# Minibinder variants against a CobW C-terminal domain-containing protein

Target, a CobW C-terminal domain-containing protein: MVRRDGVALANWLQAFARPVADRHAQVSSFSLTLSSPLGRAAFLAGVSRIQERFGQGLLRMKGLVCFEGEALPCEVHGVHGELYPLRTLSQWAGDDRASHLVYILRGLDAAMVRAAVCEALGQLPA

Starting binder: LPIGNLSPEQLDVAAAIAADYMARQGADKPEPDEALLKEIIDEYLKEYKGMTKKQAFDFIRWFW

Modelled complex:
Amino acid sequence: MVRRDGVALANWLQAFARPVADRHAQVSSFSLTLSSPLGRAAFLAGVSRIQERFGQGLLRMKGLVCFEGEALPCEVHGVHGELYPLRTLSQWAGDDRASHLVYILRGLDAAMVRAAVCEALGQLPA
Amino acid sequence: LPIGNLSPEQLDVAAAIAADYMARQGADKPEPDEALLKEIIDEYLKEYKGMTKKQAFDFIRWFW
């Protein structure tokens, strides 16, 4: 199934995205998976810088973060450039210990924002 | 939690579904529109077979 490899998937998602009165053409998304634990203070500072840089174009962000030195994952949630208080969960759901972030954007280039987030977090995507 | 069990590829598809859903219903809608969400999930997973409908629904409900 050619639509499941990385290049074919990206092309498929772009071709599938519909040109609708500019509403869908303006909204984009990306995911980011980071295999190394994140520093809590560095994460919060990095997310703050991303929010300042991109502002209202950051419609929504949500994720599950593995913080360095912490045994349990933390749920993170941002809406319109504001980060909600972090919520530590009571358990991991499975064997995966990576951090996962999903961003929804308006009027921004997803690849450019994704790269900026990686840089701000001091991480390379898994 | 659904996010911890999805591959990077699956997360990209799930993120695209979430973006489409948000664009169609409006960015700040407080409650899910399950009929619209089902329509969007059906559209995406008709072509992409690497994820189940349950996985997609569970992700969107968590993400929201």

All structures and binding changes here are computational predictions, and none has been confirmed by measurement.

## Loops and helix contacts

The first variant combines I3V, A27I and E43R. Binder I3 rests against target G63, L64 and H100, A27 has no consistent partner, and E43 only grazes target F16. Together the substitutions improve predicted binding, and this variant becomes the current lead. V3 keeps target L64 and H100, I27 reaches target L59 and R106, and R43 lies against target F16. The added nonpolar contact may explain the gain, though no single substitution can be credited.

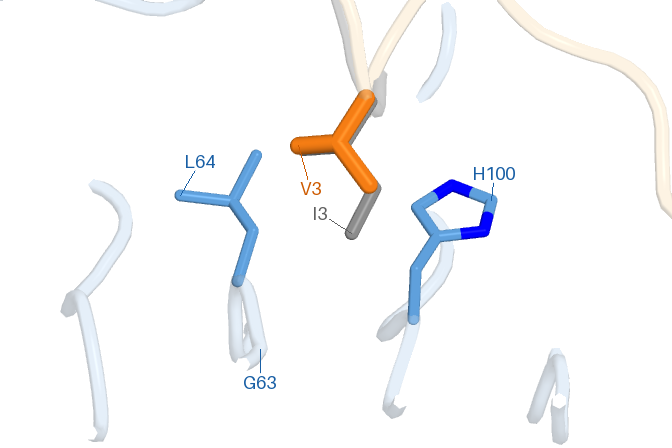
I3V beside target G63, L64 and H100, with the old side chain in gray, the new one in orange and target residues in blue. Dashes in these pictures mark polar contacts in a single prediction; only those that persist from model to model count as bonds in the text.

Next come M22E, R43V and F63Y. Binder M22 touches target L59, R60 and I104, and R43 covers target F16. F63 sits among target R60, K62, V102 and I104, with a backbone hydrogen bond to R60. This binder is predicted to bind far more weakly than the current lead. It has no reliably modelled position on the target. Placing a carboxylate and a hydroxyl near the nonpolar target I104 could be costly, as could shortening residue 43.

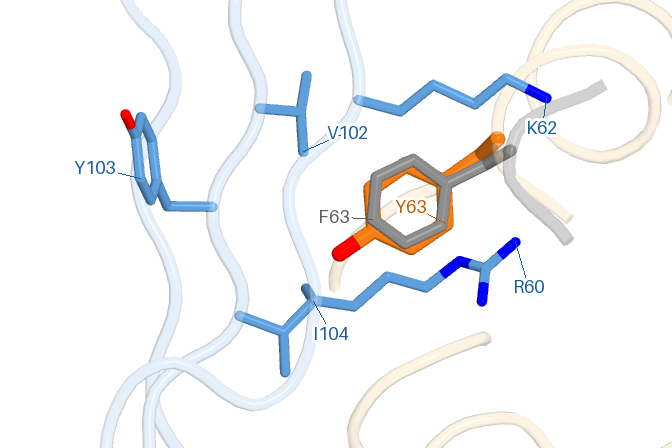
F63Y, overlaid on the earlier design's pose, with target R60, K62, V102 and I104.

L1I, D28L and E47Q alter binder residues that touch target L89, brush target H80, and lie against target W12 and F16, respectively. Versus the current lead, this variant is predicted to be about as good a binder, and it is not kept. I1 still meets target L89, L28 has no regular partner, and Q47 retains target W12, which binder Y44 now also touches. The small contact changes may simply balance.

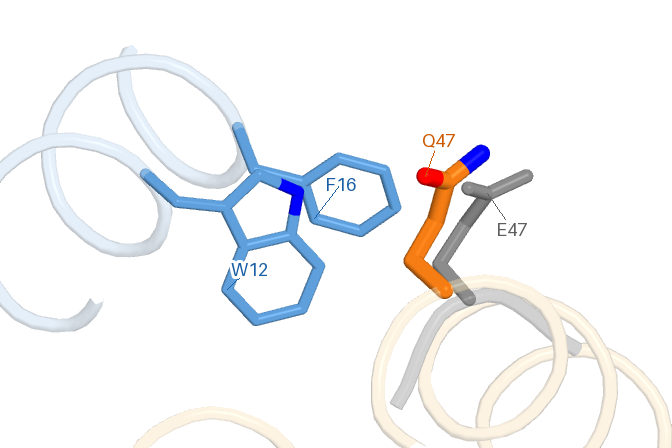
E47Q next to target W12 and F16.

Another variant carries L11A, A23M and Y44F. Binder L11 leans on target H100, A23 on target V27, and Y44 on target F16. The computed consequence for complex formation is a large loss. The binder cannot be placed with confidence, leaving the cause open. Alanine may leave a gap at position 11, methionine may crowd position 23, or the hydroxyl of Y44 may matter.

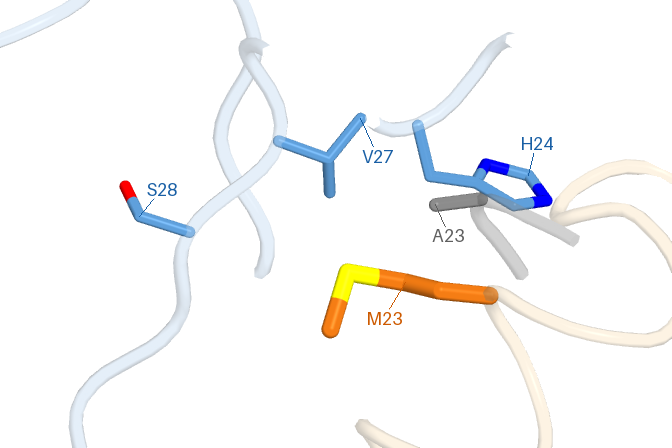
A23M with target H24, V27 and S28.

I27Q, Y44G and W62F are tested together. Binder I27 contacts target L59 and R106, and Y44 contacts target F16. W62 lies along target K62 and G63, hydrogen-bonding to target E75 and, through the backbone, to K62. For predicted binding, the combination is very harmful. Q27 turns to hydrogen-bond with target H80, G44 makes a backbone hydrogen bond to target W12, and F62 only skims target E75. Binder V13 and A16 move against target W12 while E47 leaves it. Phenylalanine lacks tryptophan's hydrogen-bond donor, and glycine removes a ring and tends to destabilize helices, so either could contribute.

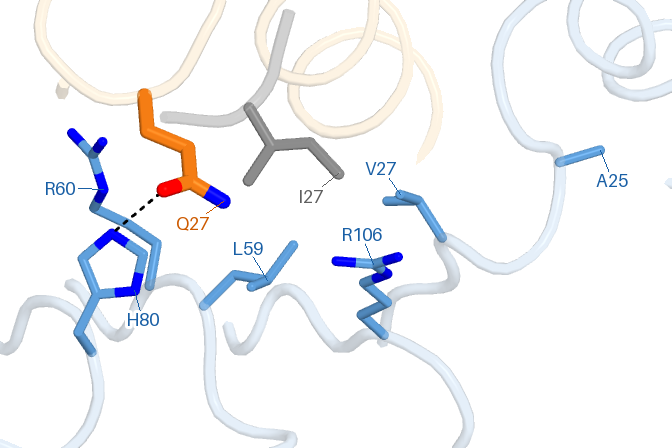
I27Q among target L59, R60, H80 and R106.

## The binder's C-terminus and the target's helical face

D20E, K38D and W64L follow. Neither binder D20 nor K38 holds a lasting target contact, while W64 makes a backbone hydrogen bond to target R60. These substitutions improve predicted binding, and all are carried into the new lead. E20 reaches target V20, D38 remains out of contact, and L64 preserves the backbone bond. Binder D12 gains a hydrogen bond to the backbone of target S31 and Y44 gains target L13, while M22 loses target L59. Glutamate's extra reach and better helix propensity may help, but its share is not isolated.

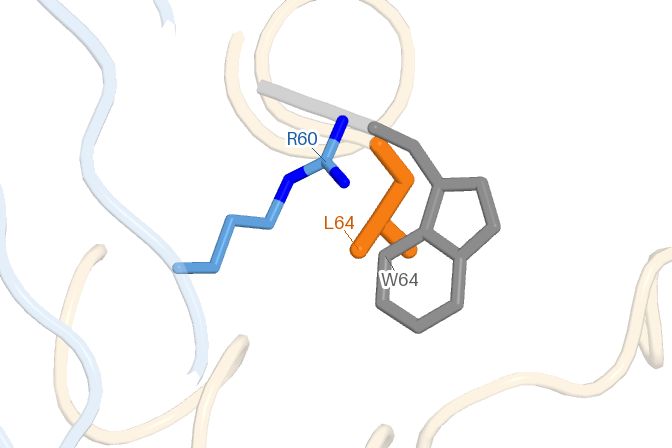
W64L beside target R60.

E9R alone reverses the charge of a binder residue lying against target L9. Modelled binding is about as strong as that of the current lead, which stays. R9 keeps target L9 and adds target D5. Both side chains have an aliphatic stem, which may be all that the leucine needs.

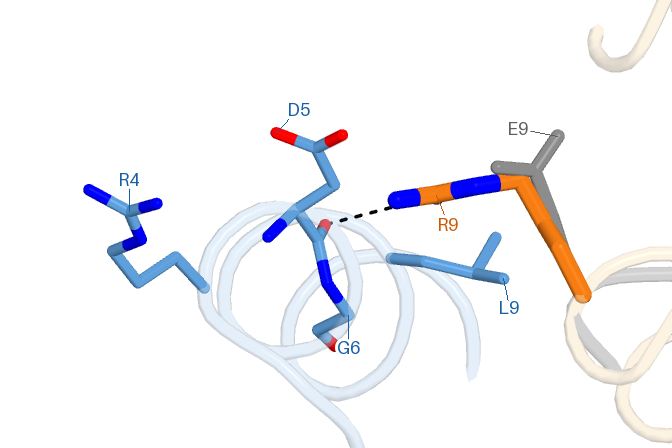
E9R with target R4, D5, G6 and L9.

E9R then appears with N5K and E47Q. Binder N5 is marginally in contact with target A93, E9 touches target L9, and E47 touches target W12. Against the current lead, this variant is probably an equally good binder in the model, and it is set aside. K5 rests on target A93, R9 forms a salt bridge with target D5, and Q47 spans target W12 and F16. Binder R24 gains target V20, but L64 loses its backbone bond to target R60. That loss may offset the additions, or an exposed salt bridge may be worth little in water.

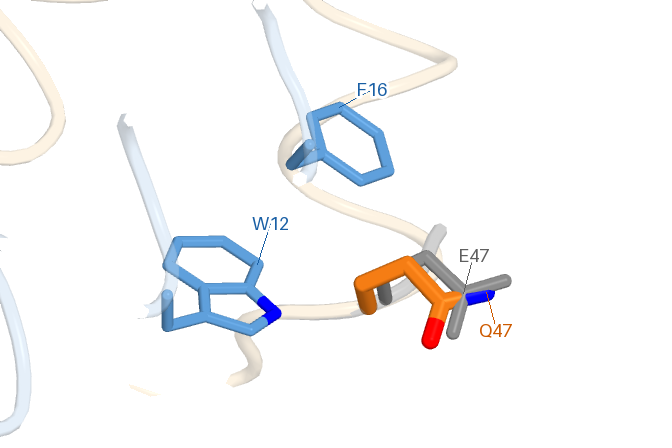
E47Q, from the variant that also carries N5K and E9R, with target W12 and F16.

On its own, E47Q neutralizes the binder glutamate beside target W12. The predicted result for complex formation is no real difference, so E47 stays. Q47 touches target W12 and F16, binder Y48 picks up target V2, and E20 lets go of target V20. Glutamine's similar length suggests that reach counts for more than charge here.

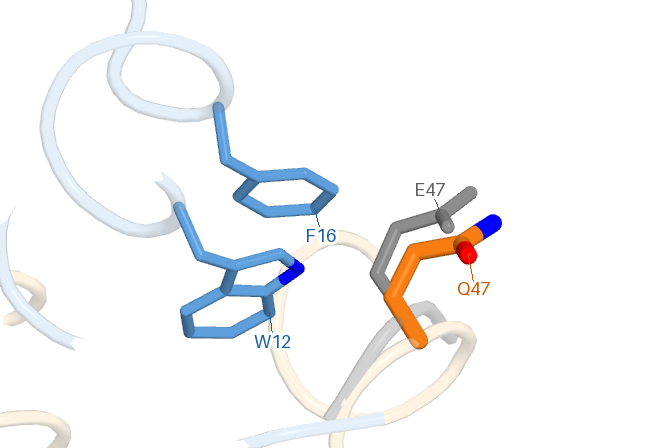
E47Q alone, beside target W12 and F16.

## The target's sheet and its surroundings

A18L enlarges a binder residue that only just reaches target I104. For computed binding, it is inconsequential and is not retained. L18 settles against target I104, but binder A19 shifts from that residue to target S28. Binder D12 loses its bond to the backbone of target S31, and Y44 loses target L13. The leucine seems to trade existing contacts for its own.

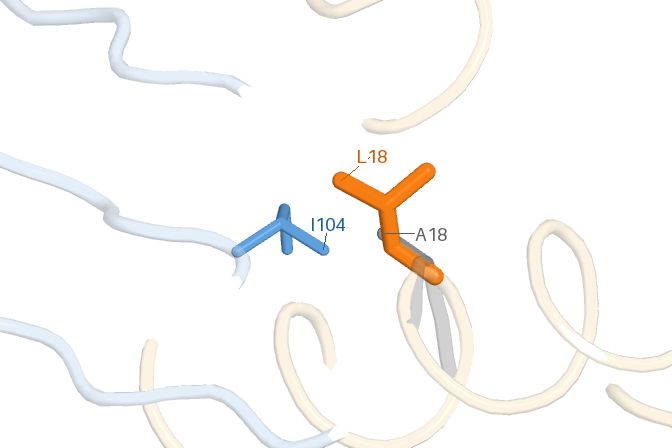
A18L next to target I104.

The next variant has L1F, A18Y and E47D. Binder L1 touches target L89, A18 sits at the fringe of target I104, and E47 meets target W12. The set sharply weakens predicted binding. F1 contacts target L64 and L89, Y18 contacts target I104, and D47 touches target F16 instead of W12. Binder Y44 loses target L13, Y48 loses target L9, and F63 loses its backbone bond to target R60. The new rings may disturb the fit, or aspartate may be too short.

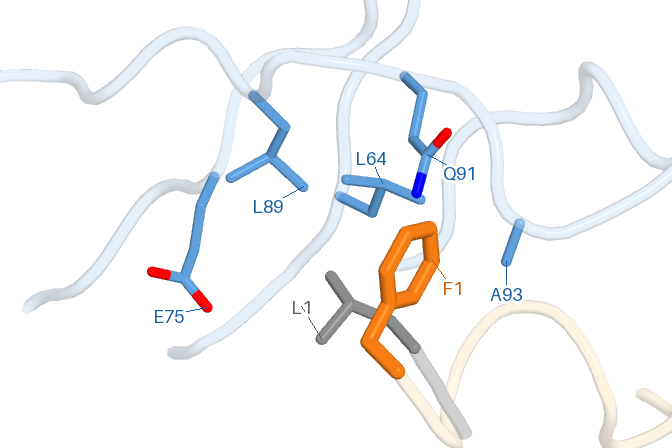
L1F with target L64, E75, L89 and A93.

E20D, R43E and L64W restore starting residues. Binder E20 touches target V20, R43 touches target F16, and L64 bonds through its backbone to target R60. This binder is expected to bind more weakly than the current lead. D20 has no stable contact, E43 still meets target F16, and W64 makes only glancing contact with target R60. Binder M22 regains target L59, while Y48 loses target L9. At least one of E20, R43 and L64 therefore appears useful.

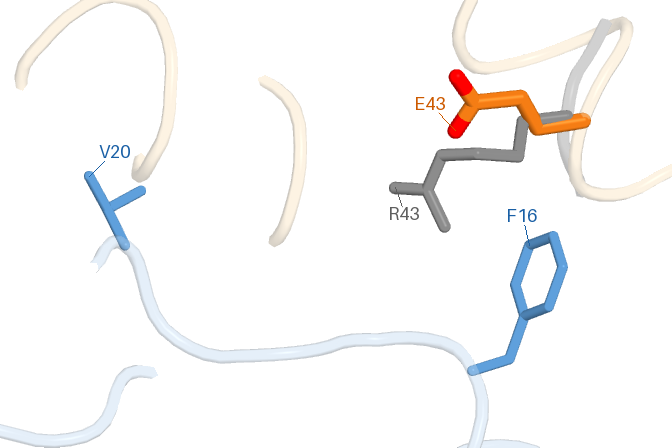
R43E beside target F16 and V20.

N5K by itself lengthens the binder loop residue that brushes target A93. Versus the current lead, it is predicted to give a comparable binder, and N5 is kept. K5 lies against target A93, and binder R24 again reaches target V20. These contacts may be too peripheral to matter.

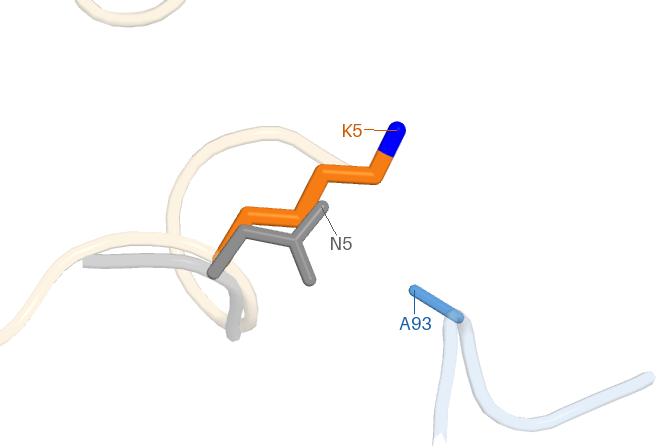
N5K next to target A93.

P8K, E20K and F59D replace binder residues that contact target T33, V20 and V102, respectively. The modelled effect on complex formation is a large loss. The binder shifts on the target, with K8 hydrogen-bonding to target S31 but nearing the like-charged target R114. K20 moves to target F16, and D59 has no dependable contact. Binder E9, A15 and A19 lose their holds on target L9, S29 and I104. Charge repulsion and the removal of a ring from a nonpolar patch are both plausible causes.

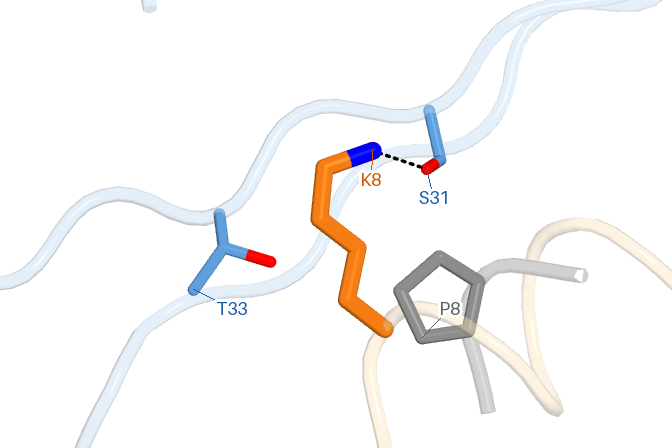
P8K with target S31 and T33.

## Side chains along binder helices 1 and 2

Y48F removes the hydroxyl from a binder ring, just past helix 2, that lies against target L9 and W12. For predicted binding, this is neutral, and the current lead stands. F48 keeps the same partners, suggesting that the ring does the work.

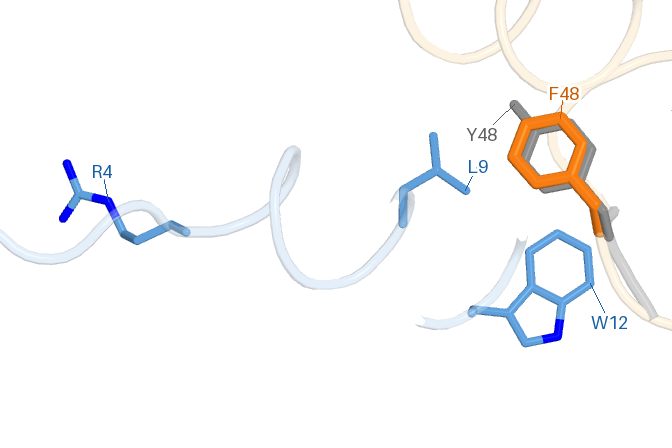
Y48F with target R4, L9 and W12.

Y21L changes a residue in binder helix 1 that has no persistent target contact. It improves predicted binding and joins the current lead. L21 also stays clear of the target, and binder F63 loses its backbone bond to target R60, so the contacts do not explain the gain. Leucine might stabilize the binder's own helix or core.

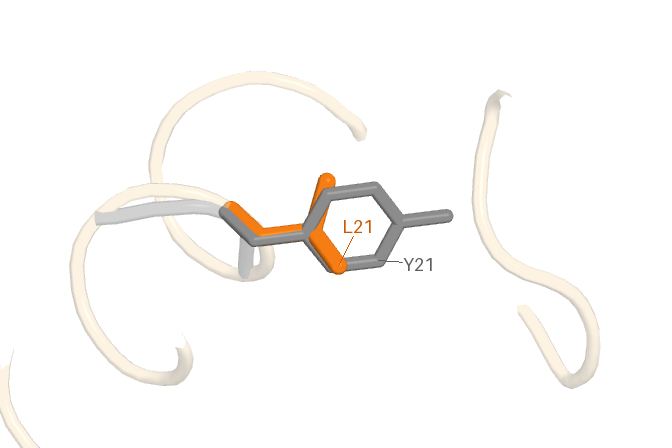
Y21L, with no target residue close enough to be drawn.

V13W, A15Y and A23L all add bulk to binder helix 1. V13 touches target L13, A15 makes a backbone hydrogen bond to target S29, and A23 touches target V27. This binder is computed to bind far more weakly than the current lead and is dropped. No trustworthy bound arrangement emerges. The helix probably lies too close to the target for at least one of these larger side chains.

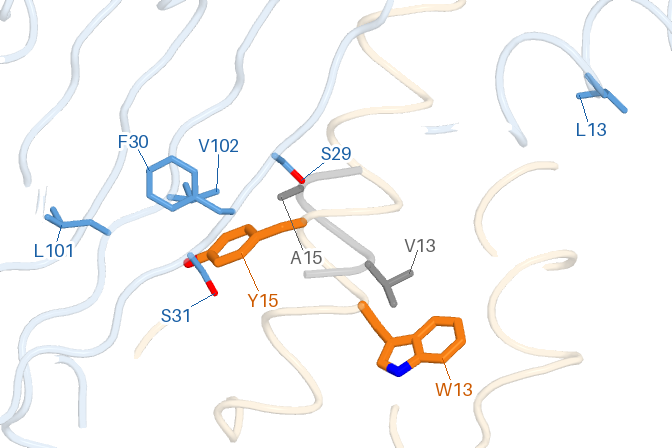
A15Y and V13W with target L13, S29, F30, S31 and V102.

## The complex as a whole

The best design carries I3V, D20E, Y21L, A27I, K38D, E43R and W64L. It is predicted to bind far better than the starting binder, with a confidently modelled interface.

Final binder: LPVGNLSPEQLDVAAAIAAELMARQGIDKPEPDEALLDEIIDRYLKEYKGMTKKQAFDFIRWFL

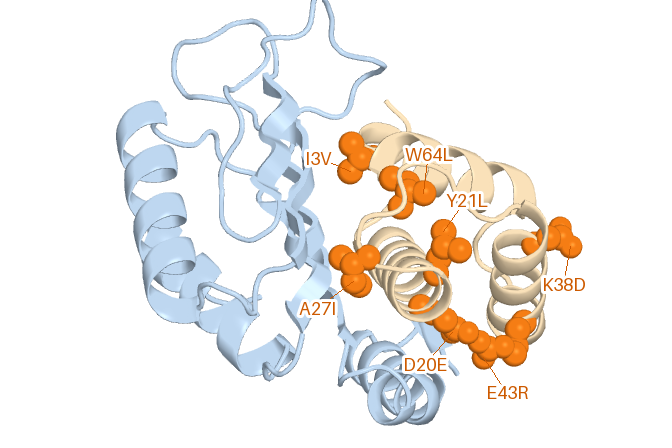
The final complex, with the target in pale blue, the binder in pale orange and side chains that differ from the start as orange spheres.

The predictions favor a binder whose first helix runs closely along the target's strand edge, with A15 and A16 making backbone hydrogen bonds to target S29 and D12 bonding to target S31. Positions 13, 15 and 23 appear best kept compact.

On the target's sheet, they favor nonpolar side chains: binder V3 and L11 at target H100, I27 at target L59, and A19, M22, F59 and F63 around target V102 and I104. Binder W62 supplies both a ring and a hydrogen bond to target E75.

On the target's helical face, they favor rings and long side chains: binder Y44 and Y48, together with E20, R43 and E47, cover target L9, W12, L13, F16 and V20. Arginine at 9, glutamine at 47 and phenylalanine at 48 are tolerated without gain. Away from the target, leucine is preferred to tyrosine at 21.

The changes to avoid are charged residues at binder 22 or 59, lysine near target R114, loss of the large rings at 44 or 62, and bulky residues on the close-fitting face of helix 1. Each was seen only alongside other substitutions, so these cautions are inferences from combined variants.